The target is an AMED_5909 family protein from Actinokineospora.

Target sequence: MKKVKEPRTLAEAHELLSPLCPGQDRPLAERLAFYRRSVQVYERIAEIDRAHHHEALYWVGRERAKAEEIEGRIRQQREVSGRVDSAG

Starting antibody Fv, with its heavy chain (HC) and light chain (LC) each numbered sequentially: VH: QVKLVQSGAEVKKPGASVKVSCKASGYTFTRYAHAWVRQAPGQGLEWIGEIFLKKGYTNYAQKFQGRATMTADTSTSTVYMELSSLRSEDTAVYYCARSTFKFGGMDVWGQGTTVTVSS VL: DIQMTQSPSSLSASVGDRVTITCQASQDIHGDVNWYQQKPGKAPKLLIYYTDRLASGVPSRFSGSGSGTDYTFTISSLQPEDIATYYCQQYGSFPFTFGGGTKVEIK

A model of the two together, with the target as the first chain:
């Protein structure tokens, strides 16, 4: 099994993550896991690729916003399911 | 009331520079990115770039790199865009817009500033 | 740069018709697409962000969909006030780019 090479530049991070991004029709848990990983990758790039520090932080913010939106959807689904399950 | 108010129309000769201002009100200025978009007569929209006040840098489309300069003054909640070495093809309406940094949507737009470049 | 190919460039439809506009990106943009309405002499107005999210105050007859490189904007029942030019815009990569626009008219 090939090991995934850790990116060291912003460009390498984009090239690693873009093909791994799940489609919008994929399960919320799968999408959330991707965006959480994406945040971690860009956070590390911000510290390593100093010439692109601020641009990497831009991408951290965007990927975090997508993760937060998905987290909200998952909470909404659990709240609806909990109400249905507790109607006894 | 959330709004962006831009400076007035400009008429310039080729080779000159123009600086357009965009004053924000009704929201916390430093929490948003601000973008500049232009539209030549009868043409579509063209993104020039944006400034990230909280992040401390700018991004420009390659076409404008070296000619466009964006700055901001937080004490007056105003963003500026200066375009140098003007040509006739720079004739356009120039818009500033507030960008929701997280989803890249420009949700509040200024009224536009017409810049005319003619000899 | 990511090119956004928007079609059609113009269309005419009757009040009540379903109107469909498409944008194709030159590479996968992972749903990072917005749609704007621009009426003559006015600034653009954001209608849809992130593929299918309605902006605040936008009527529900407007919708978006798509994935990968192919995205669609729909007006379910065209109204007289929807006469405008519509633009897609990608934000998946810098620089952000717009489609060429679609002028919608009432016939």
């Amino acid at each position: 099994m090939k090991k995934v090479k850790e990116p060291r530049t912003l460009a390498e991070a984009h090239e690693l993550l873009s093909p791994l991004c799940p489609g919008q029709d994929r399960p919320l848990a799968e999408r959330l896991a991707f965006y959480r990983r994406s945040v971690q990758v860009y956070e590390r790039i911000a510290e390593i690729d100093r010439a692109h520090h601020h641009e990497a932080l831009y991408w951290v913010g965007r990927e975090r916003a997508k993760a937060e939106e998905i987290e909200g959807r998952i909470r909404q689904q659990r709240e609806v399911s909990g109400r249905v399950d507790s109607a006894g | 009331q959330v709004k962006l108010v831009q400076s007035g129309a400009e008429v310039k000769k080729p080779g000159a520079s123009v600086k357009v201002s965009c004053k924000a009100s009704g929201y916390t200025f430093t929490r948003y990115a601000h973008a500049w978009v232009r539209q030549a007569p009868g043409q579509g929209l063209e993104w020039i770039g944006e400034i990230f006040l909280k992040k401390g840098y700018t991004n420009y489309a390659q076409k404008f790199q070296g000619r466009a300069t964006m700055t901001a003054d937080t004490s007056t909640s105003t963003v500026y865009m200066e375009l140098s070495s003007l040509r006739s093809e720079d004739t356009a309406v120039y818009y500033c817009a507030r960008s929701t940094f997280k989803f890249g949507g420009m949700d509040v737009w200024g009224q536009g500033t017409t810049v005319t470049v003619s000899s | 740069d990511i090119q956004m190919t928007q079609s059609p460039s113009s269309l005419s439809a009757s009040v009540g018709d379903r109107v469909t506009i498409t944008c194709q990106a030159s590479q996968d943009i992972h749903g990072d697409v917005n749609w704007y309405q621009q009426k003559p002499g006015k600034a653009p107005k954001l209608l849809i962000y992130y593929t299918d999210r309605l902006a605040s105050g936008v009527p529900s007859r407007f919708s978006g969909s798509g994935s990968g490189t192919d995205y669609t904007f729909t007006i379910s029942s065209l109204q007289p006030e929807d006469i405008a030019t519509y633009y897609c815009q990608q934000y998946g990569s810098f620089p952000f780019t717009f489609g060429g626009g679609t002028k919608v008219e009432i016939k």

The structures and binding outcomes that follow are all in silico predictions rather than measurements.

As far as binding the target goes, the first candidate, Y to E at LC position 50 with F to Q at LC position 96, is predicted to be detrimental. In the starting design, LC Y50 hydrogen-bonds to target R31 and rests against target K66, while LC F96 only grazes target Y58 and R62. Glutamate might seem suited to those basic neighbours, but the candidate has no reliable modelled structure to show what it does.

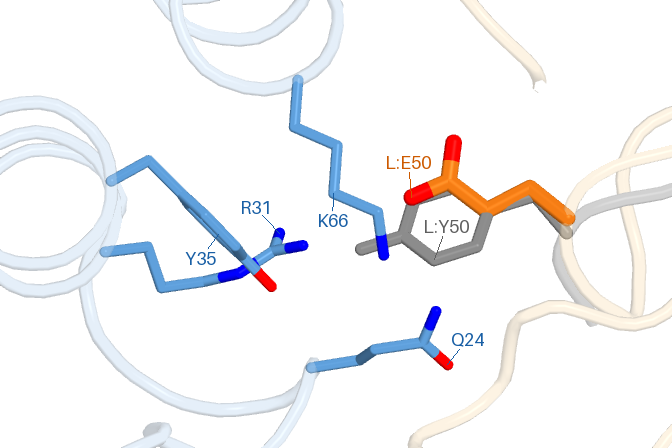
Y to E at LC position 50, with the old side chain gray, the new one orange, and target Q24, R31, Y35 and K66 blue. In every panel, a dashed line is a polar contact in that particular model; the description keeps to bonds found in a majority of the models.

In the candidate with F to S at HC position 103 and H to D at LC position 30, predicted recognition of the target is poorer than in the starting design. HC F103 lies against target A65, and LC H30 hydrogen-bonds to target S18 and nestles against S18 and C21. Losing either ring could be costly, though the new contacts cannot be placed with confidence.

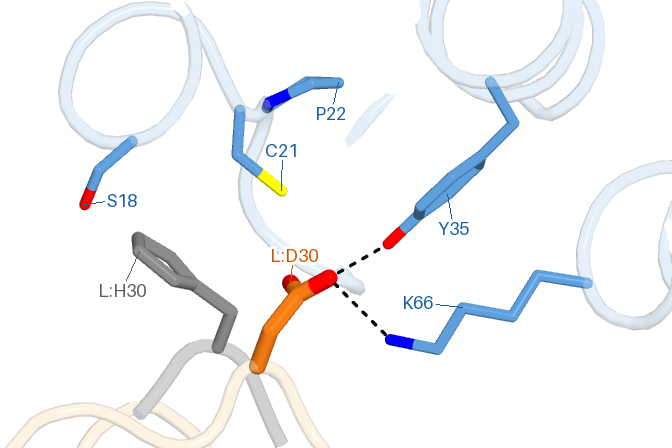
H to D at LC position 30, with target S18, C21, P22, Y35 and K66.

If we introduce K to Y at HC position 55 and K to Q at HC position 102, the prediction is much tighter binding. HC Y55 keeps the lysine's backbone hydrogen bond to target H54 and adds packing against target H54, L57 and Y58, although HC Y57 loses its hold on H54. HC position 102 meets target A65 before and after. An aromatic ring covering this helical patch is a plausible explanation, but the substitutions are not tested apart. Both are carried forward in the best design so far.

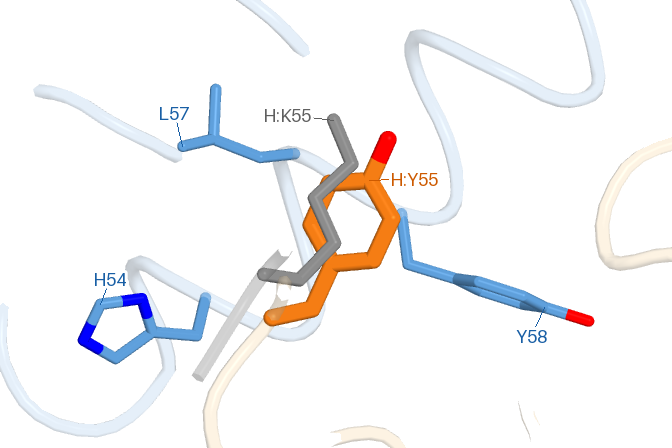
K to Y at HC position 55, with target H54, L57 and Y58.

There is reason to expect that A to V at HC position 33, with F to L at LC position 94, makes binding weaker. HC position 33 has no lasting target contact in either form. LC F94 sits against target Y58 and W59, whereas leucine only brushes target E55, and HC F52 also loses contact with target Y58. These target aromatics probably prefer a flat ring as a partner.

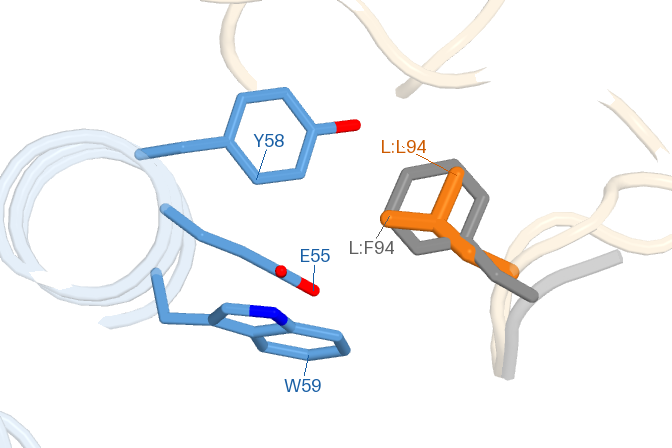
F to L at LC position 94, with target E55, Y58 and W59.

Combining Q to G at HC position 102 with H to E at LC position 30 appears strongly detrimental to predicted binding. It removes the HC side chain that meets target A65 and the LC ring that engages target S18 and C21. No dependable structure emerges, as with the earlier candidate carrying an acid at LC position 30.

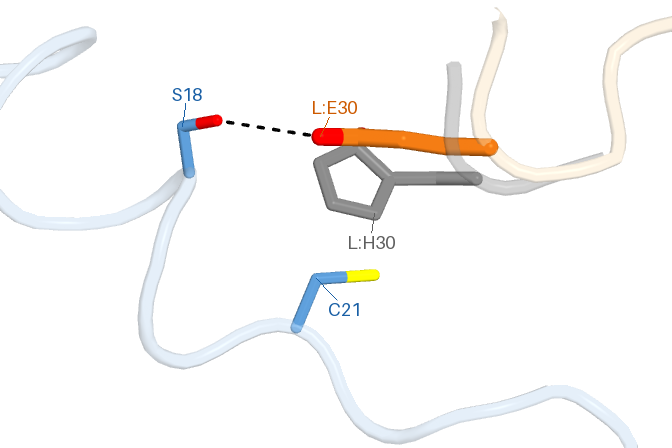
H to E at LC position 30, with target S18 and C21.

The binder bearing Y to K at HC position 55 and F to L at LC position 94 is predicted to stick to the target far worse than the best design so far. Its placement is uncertain, but it gives up rings that together cover target H54, L57, Y58 and W59, which likely undermines this side of the interface.

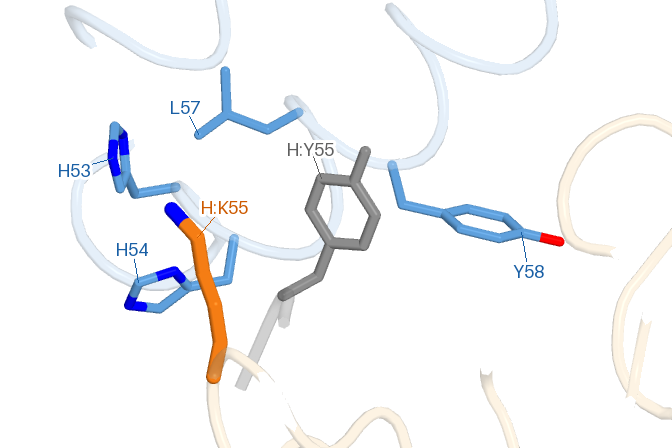
Y to K at HC position 55, overlaid on the earlier pose, with target H53, H54, L57 and Y58.

For target binding, G to T at LC position 31 with F to V at LC position 94 is predicted to be highly detrimental. LC position 31 trades a backbone hydrogen bond to target Q24 for packing against it, and LC Y50 picks up a backbone bond to the same residue. LC V94 makes no lasting contact, probably being too short to reach target Y58 and W59.

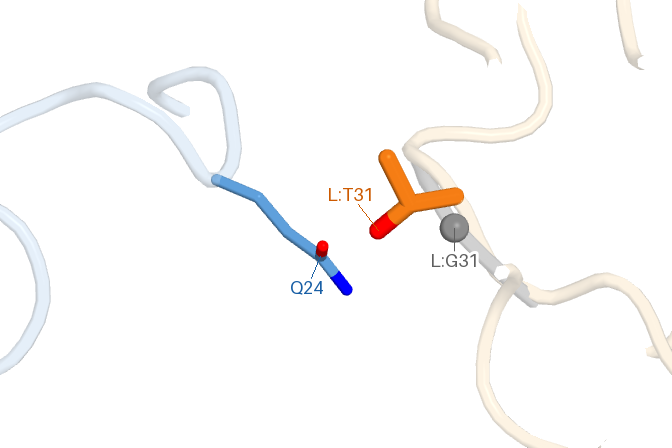
G to T at LC position 31, with target Q24.

In the candidate with F to Y at HC position 103 and R to D at LC position 53, computed recognition is far poorer than in the best design so far. Beforehand, HC F103 just skims target A65 and K66, while LC R53 forms a salt bridge with target E69 despite lying near target R73. Aspartate could turn that bridge into a repulsion, though there is no trustworthy structure to check.

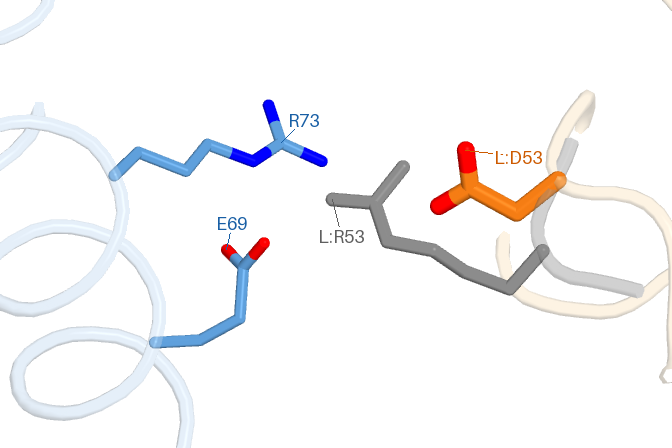
R to D at LC position 53, with target E69 and R73.

If we introduce E to W at HC position 50 and I to V at LC position 29, we can expect tighter binding. HC E50 hardly reaches target Y58, whereas the broad tryptophan ring settles against it, plausibly a better match for an aromatic surface. LC position 29 has no stable target contact either way, and LC G31 loses its backbone hydrogen bond to target Q24. Both substitutions join the best design so far.

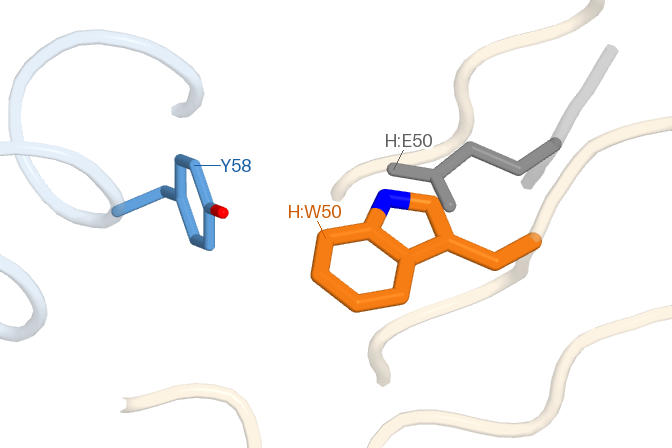
E to W at HC position 50, with target Y58.

There is reason to expect that H to T at LC position 30, with D to Q at LC position 52, makes binding much weaker. LC T30 still touches target C21 but lacks the histidine's hydrogen bond and packing with target S18. LC D52 forms a salt bridge with target R73, while the neutral glutamine merely grazes target Q24. LC Y50 gains packing against target Q24, but LC R53 now lies near the like-charged target R31. Either lost polar contact could matter.

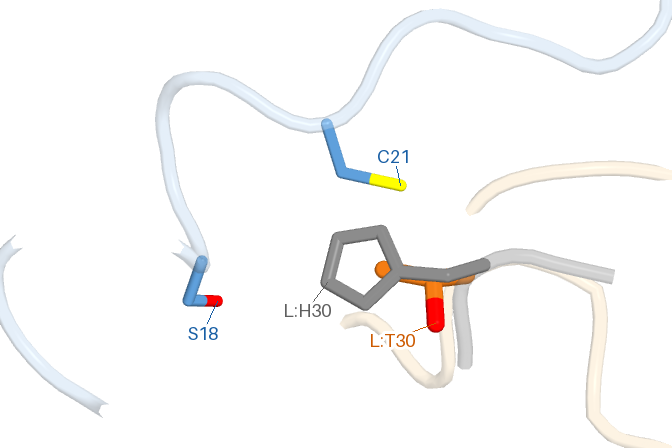
H to T at LC position 30, with target S18 and C21.

Pairing F to P at HC position 101 with Y to S at LC position 91 appears beneficial to modelled binding. HC F101 lies against target Y58 and G61, whereas proline only skims Y58 and R62. LC S91 keeps the backbone hydrogen bond to target R62 without the tyrosine's packing. Elsewhere, HC Q102 gains a backbone bond to target R62, and LC F94 gains packing with target E55 and W59. However, HC Y55 loses its backbone bond to target H54, and HC Y55 and Y57 come away from target Y58. Smaller residues may let the loops resettle, but these mixed changes do not clearly explain the gain. Both substitutions are kept.

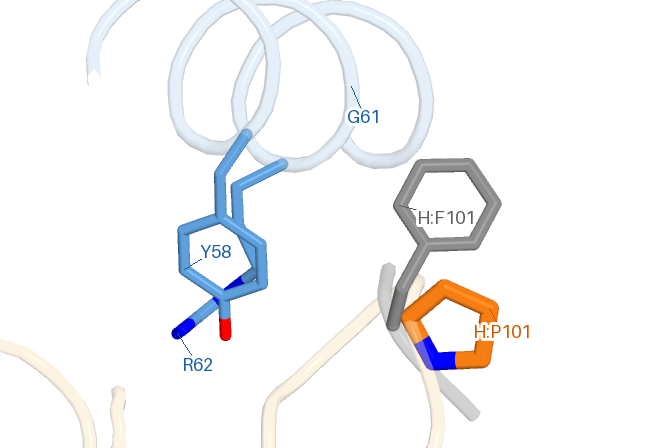
F to P at HC position 101, with target Y58, G61 and R62.

The binder bearing G to A at LC position 31 and D to M at LC position 32 is expected to hold the target far worse than the best design so far. LC G31 has only a glancing contact with target Q24, but LC D32 forms salt bridges with target R62 and K66. Uncharged methionine cannot make these, a likely cause, although the candidate's pose is unresolved.

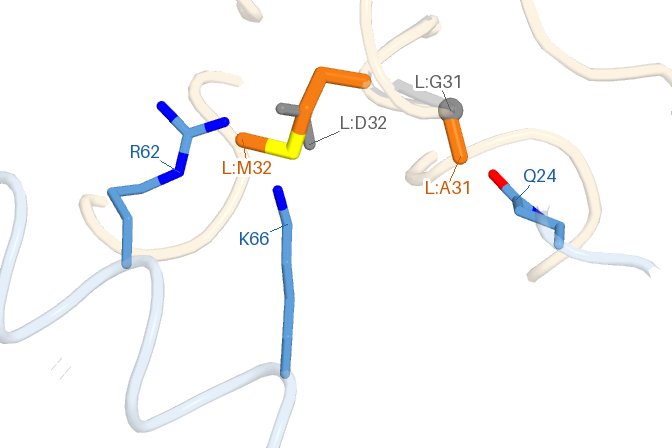
G to A at LC position 31 and D to M at LC position 32, overlaid on the earlier pose, with target Q24, R62 and K66.

As far as binding goes, D to K at LC position 32 with S to V at LC position 91 is predicted to be severely detrimental. Lysine puts a positive charge where aspartate pairs with target R62 and K66, so repulsion is a reasonable inference. Without a reliable structure, the fate of the backbone bond from LC position 91 to target R62 is unknown.

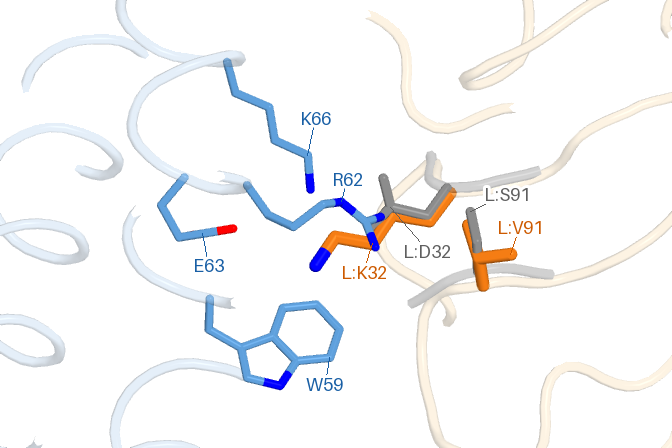
D to K at LC position 32 and S to V at LC position 91, overlaid on the earlier pose, with target W59, R62, E63 and K66.

In the candidate with Y to G at HC position 57 and T to Y at HC position 100, predicted recognition falls far below that of the best design so far. HC Y57 leans on target H54 and E55 and hydrogen-bonds to E55. Glycine does none of this, and HC position 100 has no steady contact before or after. HC Q102 also loses its bond to target R62, and LC F94 its packing with target E55. New contacts from HC Y55 and P101 to target Y58, and from LC H30 to target Q24, apparently do not compensate.

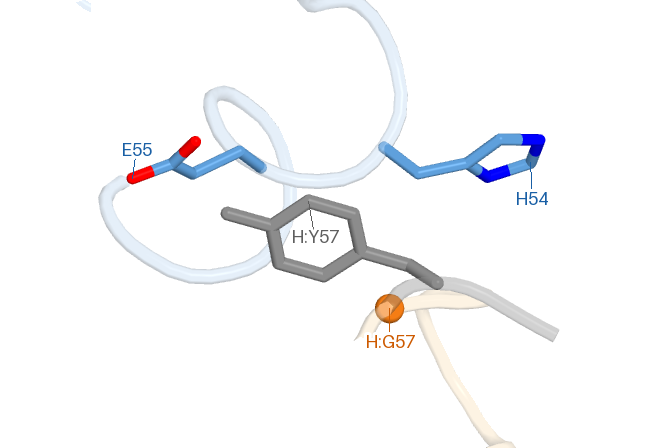
Y to G at HC position 57, with target H54 and E55.

If we introduce F to Y at HC position 103 and G to E at HC position 105, predicted binding tightens. HC Y103 keeps the phenylalanine's packing against target K66, drops a backbone bond to target R62 and hydrogen-bonds to target E69, presumably through its hydroxyl. HC E105 makes no lasting contact. HC Y55 and Y57 return to target Y58, and HC Y55 trades packing on target H54 for a backbone bond, while HC Q102 lets go of target R62 and LC Y50 of target K66. The same tyrosine fared badly alongside LC D53, which suggests that its companion or the surrounding design was responsible. Both substitutions are carried forward.

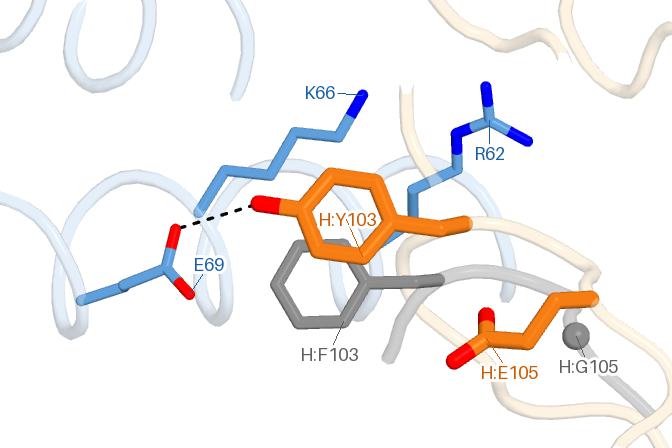
F to Y at HC position 103 and G to E at HC position 105, with target R62, K66 and E69.

There is reason to expect that Q to H at HC position 102, with F to W at LC position 94, weakens binding. Histidine retains target A65 and adds a backbone bond to target R62, while tryptophan retains target Y58 and W59 and adds E55. Contacts also form elsewhere with target H54, R62 and K66. Yet target Y58 loses its packing with HC Y55 and Y57 and its backbone bond with HC P101, so the bulkier residues may disturb the fit around it.

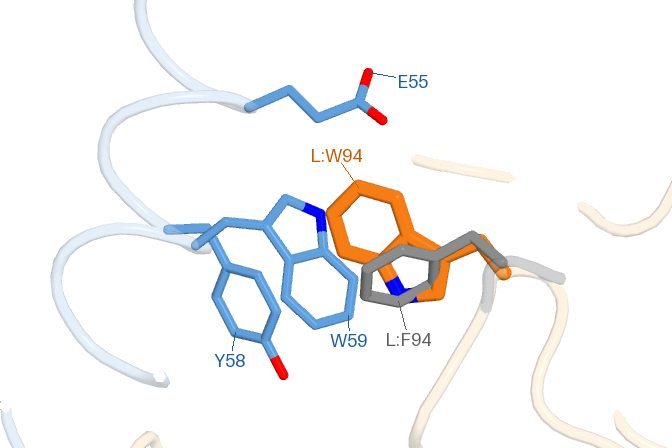
F to W at LC position 94, with target E55, Y58 and W59.

The best design overall carries HC W50, Y55, P101, Q102, Y103 and E105 with LC V29 and S91. Its interface is modelled with confidence, and it is predicted to bind far better than the starting design.

Final sequence: VH: QVKLVQSGAEVKKPGASVKVSCKASGYTFTRYAHAWVRQAPGQGLEWIGWIFLKYGYTNYAQKFQGRATMTADTSTSTVYMELSSLRSEDTAVYYCARSTPQYGEMDVWGQGTTVTVSS VL: DIQMTQSPSSLSASVGDRVTITCQASQDVHGDVNWYQQKPGKAPKLLIYYTDRLASGVPSRFSGSGSGTDYTFTISSLQPEDIATYYCQQSGSFPFTFGGGTKVEIK

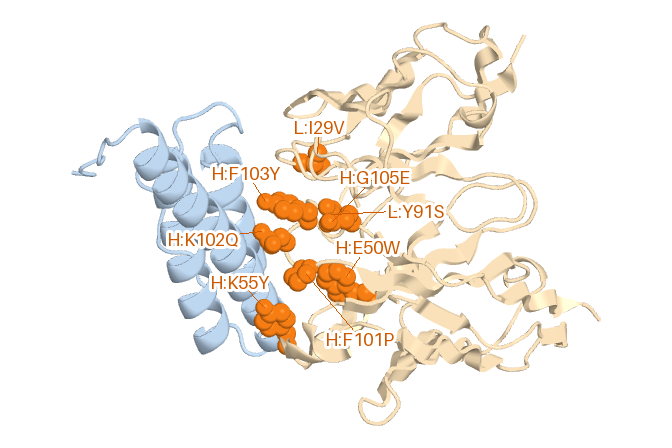
The whole final complex, with the target pale blue, the binder pale orange and the side chains that differ from the start as orange spheres.

Against this target, the predictions favor a cluster of aromatic side chains around target Y58 and its helical neighbours, supplied by HC W50, F52, Y55 and Y57 and LC F94. They also favor matched charges, with an acid at LC position 32 facing target R62 and K66, and arginine at LC position 53 facing target E69. Polar rings add hydrogen bonds: HC Y103 to target E69, LC H30 to target S18 and LC Y50 to target R31. Near target R62, the compact pair HC P101 and LC S91 is preferred to the original aromatics.

The predictions argue against aliphatic residues, and perhaps tryptophan, at LC position 94, against acids or threonine at LC position 30, and against stripping the rings from HC positions 55 and 57 or LC position 50. They also disfavor removing or reversing the charges at LC positions 32, 52 and 53. Because every candidate changes a pair of residues, each single-position preference remains an inference.